Student: The site on this DUF4325 domain-containing protein mixes hydrophobic side chains with lysines, an arginine and an aspartate, across helices and strands. How can an antibody Fv satisfy a surface both oily and charged?

The target sequence is: MVLVQISNHVGRCYSNEDGKIIKDILKSHLDKGHNITVSFKDIDGVTSSFVNTAFIELLNEYEFDFIKKSIRFVNSTKQINDMIKDRFLFEVNRRKNLIIA

The starting design is: VH: QVQLVQSGAEVKKPGASVKVSCKASGYTFTYDDMHWVRQAPGQGLEWMGYISPDLGSTKYNEKFKGKATMTSDTSASTAYMELSSLRSDDTAVYYCARGELFDWYFDYWGQGTTVTVSS VL: DIVMTQSPSTLSASVGDRVTITCKASQSIIVFLAWYQQKPGKAPKLLISDAKTLQSGVPSRFSGSGSGTEFTLTISSLQPDDFATYFCQQYYDNVTTFGQGTKLEIK

Tutor: We can compare substitutions, each made on the best design so far. All structures and binding effects here are computed estimates, with no experimental test behind them. H: and L: mark the binder's heavy and light chains, each numbered sequentially; residues without a prefix are the target's.

Student: What does H:D54A/H:L55G do in CDR-H2?

Tutor: The pair is predicted to be tolerated. The salt bridge from H:D54 to K96 gives way to a backbone hydrogen bond, and glycine loses the leucine's packing against D65. Neither original contact seems essential, but the starting design stays.

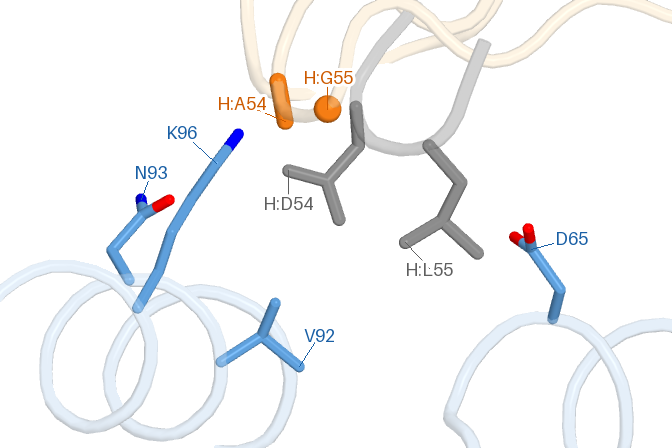
H:D54A/H:L55G near D65 and K96, with old side chains gray, new ones orange and target residues blue. Throughout, dashed lines are the polar contacts of just the one model drawn; the text goes by what most predictions agree on, which may be fewer bonds.

Student: And L:Y92R, in CDR-L3?

Tutor: Predicted affinity is about the same, so tyrosine stays. It rests against M1, whereas arginine only grazes M1 and R72. Meanwhile R72 gains a salt bridge with H:D103 and loses a backbone hydrogen bond with L:Y91, changes that may offset each other.

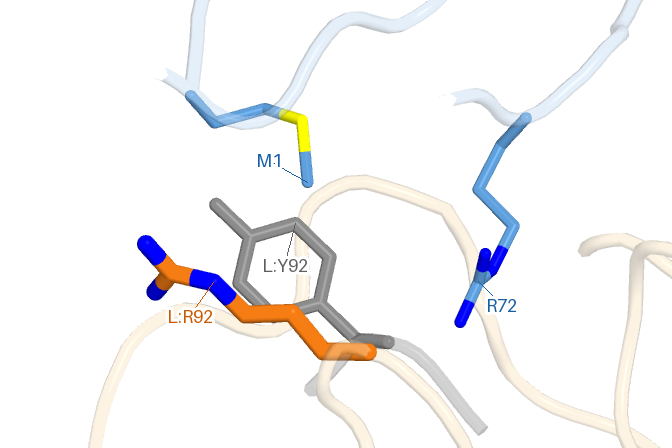
L:Y92R beside M1 and R72.

Student: What about H:L55Y/H:D103N?

Tutor: Predicted affinity rises, and both are carried forward. Tyrosine packs against V92 and K96 instead of D65. In CDR-H3, where aspartate only brushes R72 and F73, asparagine hydrogen-bonds to the F73 backbone. L:D93 also gains a backbone hydrogen bond to R72. This design alone cannot divide the credit between the substitutions.

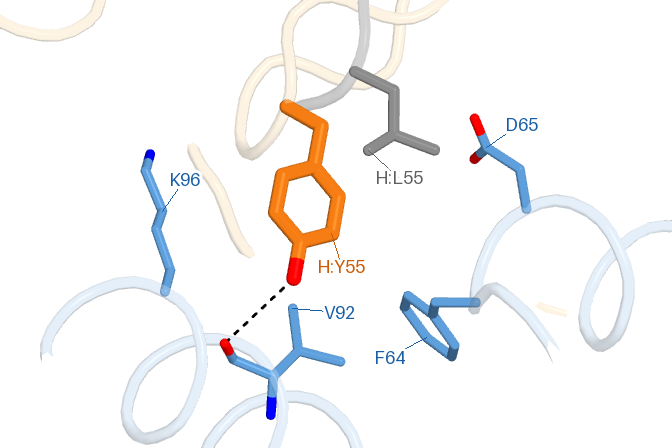
H:L55Y with F64, D65, V92 and K96.

Student: How does H:L101K fare in CDR-H3?

Tutor: It brings a large predicted loss, so leucine remains. Leucine nestles among F64, K68, K85 and L89. The lysine design cannot be placed reliably, leaving its contacts unknown, but a positive charge plausibly suits neither the hydrophobic residues nor the two lysines.

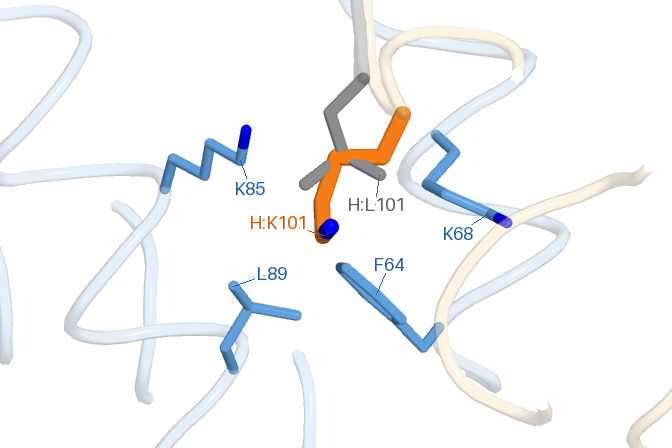
H:L101K with F64, K68, K85 and L89.

Student: What happens with L:F32L, in CDR-L1?

Tutor: Predicted affinity is much higher, making this the best design so far. Leucine keeps the ring's packing against the strand residues R72 and V74 but gives up T37. H:W104 now lies against K69 and R72, and L:V31 against V74. The smaller side chain may let its neighbors settle closer.

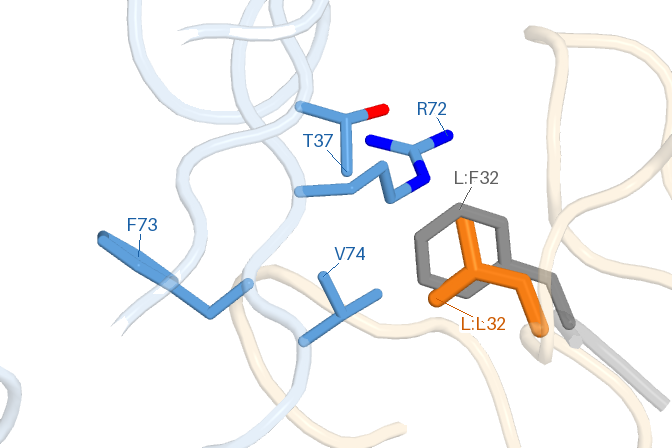
L:F32L beside T37, R72 and V74.

Student: And H:D32Y, in CDR-H1?

Tutor: It is predicted to be advantageous and is kept. The salt bridge to K85 disappears, and tyrosine hardly reaches that lysine, so its own contacts don't explain the result. The benefit may come through H:Y31, which gains packing and a backbone hydrogen bond with K85, plus a hydrogen bond to D86.

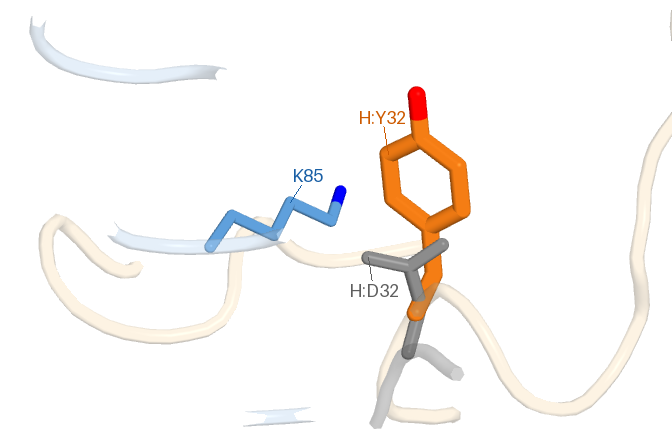
H:D32Y next to K85.

Student: What does H:N103I do?

Tutor: Predicted affinity falls sharply, and asparagine stays. Isoleucine's side chain cannot hydrogen-bond to the F73 backbone and only skims F73 and N81. Despite some new contacts elsewhere, H:Y31 loses its bonds to K85 and D86, and H:E100 approaches the similarly charged D82. This strand probably prefers a polar partner.

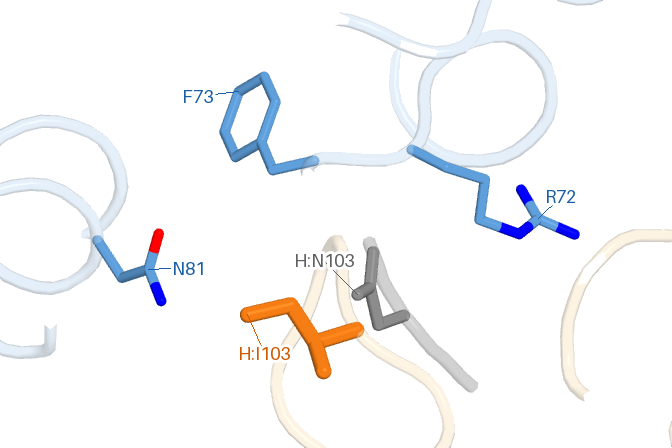
H:N103I with R72, F73 and N81.

Student: How about H:D54E?

Tutor: Predicted affinity hardly moves, so it is not adopted. Both residues make a backbone hydrogen bond to K96, which may be why the extra length matters little. H:Y32 gains a hydrogen bond to K85, while H:Y31 loses contacts with K85 and D86.

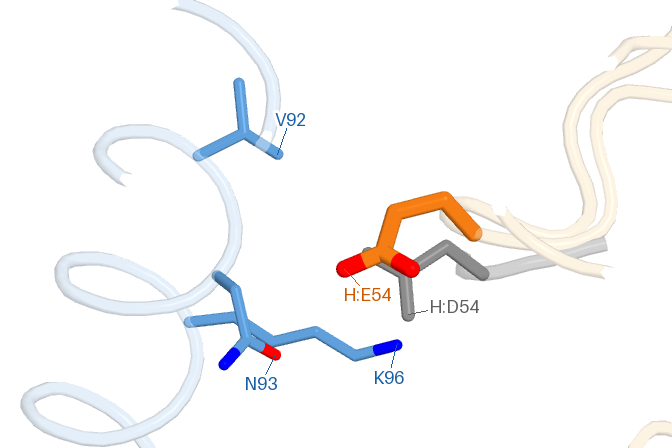
H:D54E near V92, N93 and K96.

Student: And the same exchange in CDR-H1, H:D33E?

Tutor: It is predicted to be tolerated, without displacing the best design so far. Glutamate keeps the salt bridge to K68 and adds packing there, but brings its charge near D65. Those effects may cancel, as may the contacts gained and lost elsewhere.

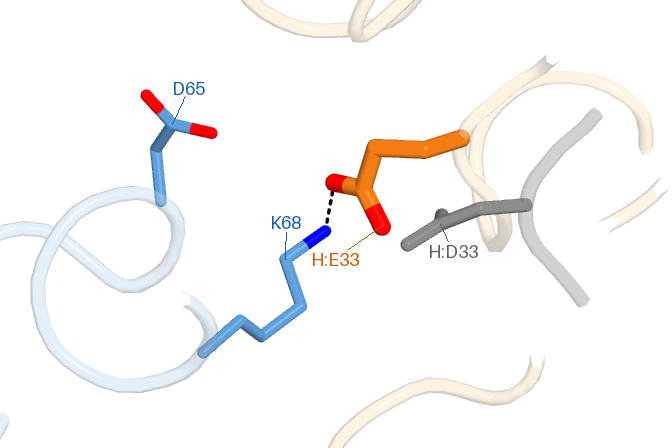
H:D33E beside D65 and K68.

Student: What follows from H:D54G?

Tutor: There is no clear predicted gain or loss, and aspartate stays. Glycine gives up the backbone hydrogen bond to K96 and makes only glancing contact with N93. Together with the alanine and glutamate designs, this suggests that the position contributes little.

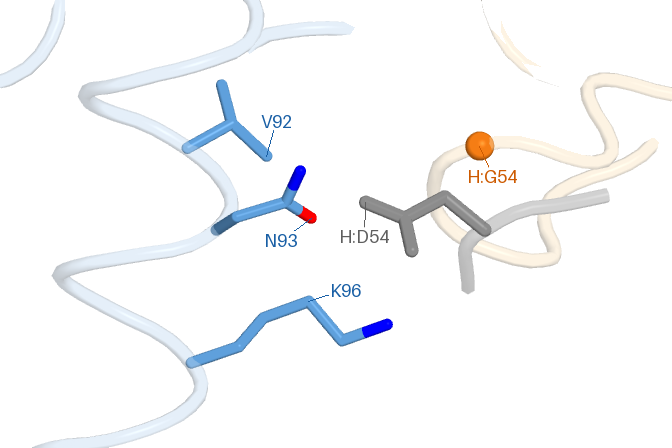
H:D54G with V92, N93 and K96.

Student: What about H:N103D, restoring the starting residue?

Tutor: Predicted affinity is much lower, so asparagine is retained. Both hydrogen-bond to the F73 backbone, so that contact alone doesn't explain it. H:Y31 loses contacts, but similar losses are tolerated in other designs. Perhaps partly burying a charge is costly, while a neutral amide can both donate and accept hydrogen bonds. That would fit the isoleucine result too.

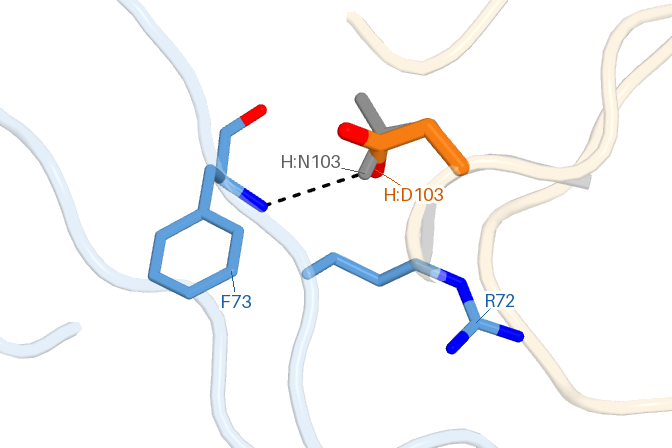
H:N103D beside R72 and F73.

Student: Next door, what does H:F102Y do?

Tutor: It is predicted to be strongly damaging and is dropped. Phenylalanine sits among F64, K68, F73 and F88, with a backbone hydrogen bond to R72. Tyrosine keeps all of these except F64. Its hydroxyl is probably hard to accommodate in this largely hydrophobic pocket.

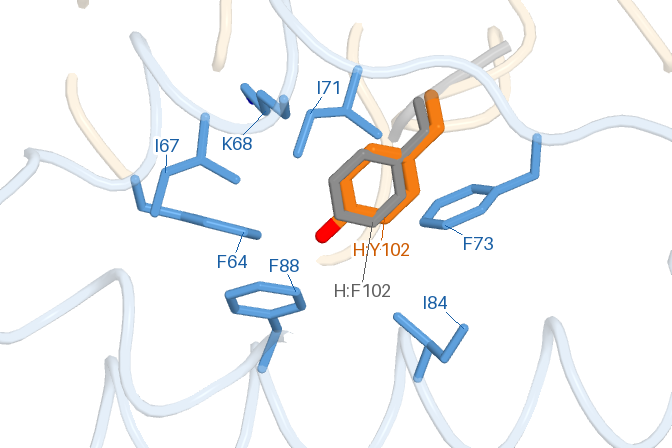
H:F102Y among F64, K68, F73 and F88.

Student: And H:Y55S, back in CDR-H2?

Tutor: This gives a predicted gain and becomes the best design so far. Tyrosine's packing against F64, V92 and K96 is exchanged for a hydrogen bond to D65. H:S57 also settles against D65, and H:Y32 takes over contacts with K85 from H:Y31. A small hydrogen-bond donor may suit the nearby carboxylate better than a bulky side chain does.

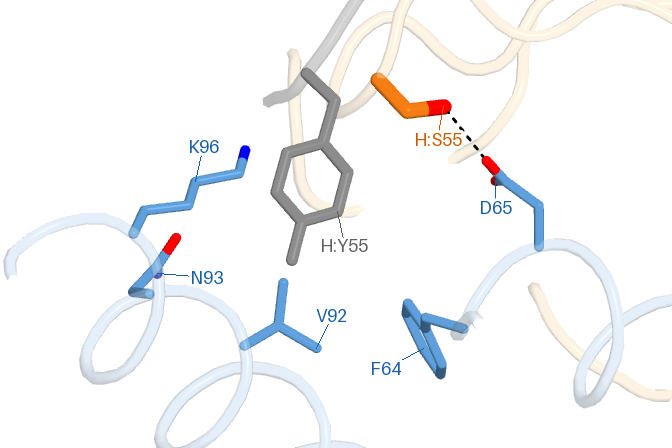
H:Y55S with F64, D65, V92 and K96.

Student: How does H:F102L compare?

Tutor: Predicted affinity falls steeply, so phenylalanine stays. Leucine touches F73 and I84 but loses F64, K68, F88 and the backbone hydrogen bond to R72. It seems too small to span the pocket.

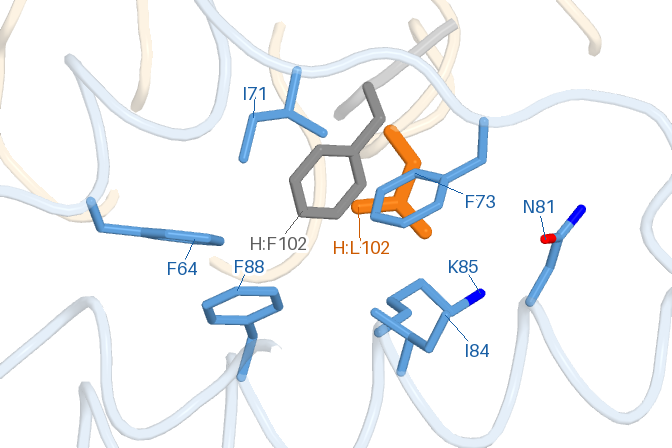
H:F102L among F64, F73, I84 and F88.

Student: And H:F102W?

Tutor: The predicted loss is large, and phenylalanine again stays. Tryptophan keeps most contacts and adds I67 and I84, but loses F64, while H:L101 comes away from F64 and L89. The larger ring may push its neighbor out of place. All three replacements lose F64, suggesting that exact shape matters here.

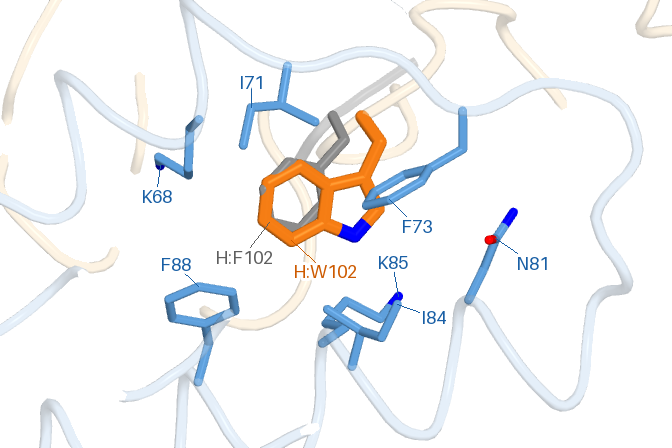
H:F102W among K68, F73, I84 and F88.

Student: Which design is best overall?

Tutor: The one carrying H:D32Y/H:L55S/H:D103N/L:F32L. Its predicted affinity is much higher than the starting design's, and its interface is modeled with confidence.

Its sequence is: VH: QVQLVQSGAEVKKPGASVKVSCKASGYTFTYYDMHWVRQAPGQGLEWMGYISPDSGSTKYNEKFKGKATMTSDTSASTAYMELSSLRSDDTAVYYCARGELFNWYFDYWGQGTTVTVSS VL: DIVMTQSPSTLSASVGDRVTITCKASQSIIVLLAWYQQKPGKAPKLLISDAKTLQSGVPSRFSGSGSGTEFTLTISSLQPDDFATYFCQQYYDNVTTFGQGTKLEIK

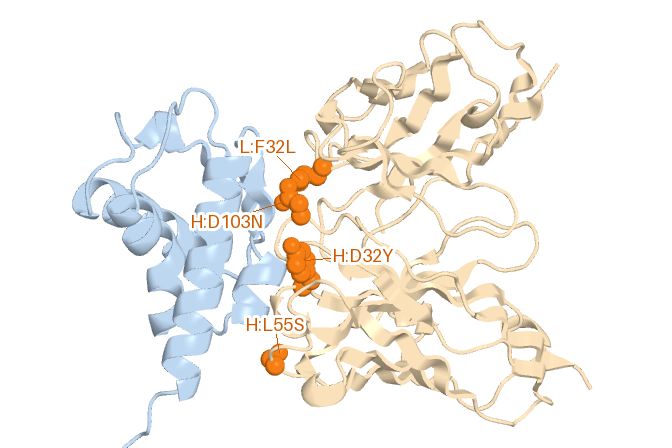
The final complex, with the target pale blue, the binder pale orange and side chains that differ from the start as orange spheres.

Student: So what does this target want from a binder?

Tutor: The predictions favor a closely fitted CDR-H3 core: leucine at H:101 against F64 and L89, phenylalanine at H:102 among F64, F73 and F88, and neutral asparagine at H:103 bonding to the F73 backbone. Around it, they prefer leucine to phenylalanine at L:32 against R72 and V74, tyrosine to aspartate at H:32 beside K85, and a small polar serine at H:55 facing D65.

H:D33 and H:E100 form modeled salt bridges with K68 and K85, though no design tests removing those charges. H:54 and L:92 appear permissive. The changes to avoid, on these predictions, lie in the core: a positive charge at H:101, a smaller, larger or hydroxyl-bearing replacement at H:102, and a hydrophobic or acidic residue at H:103.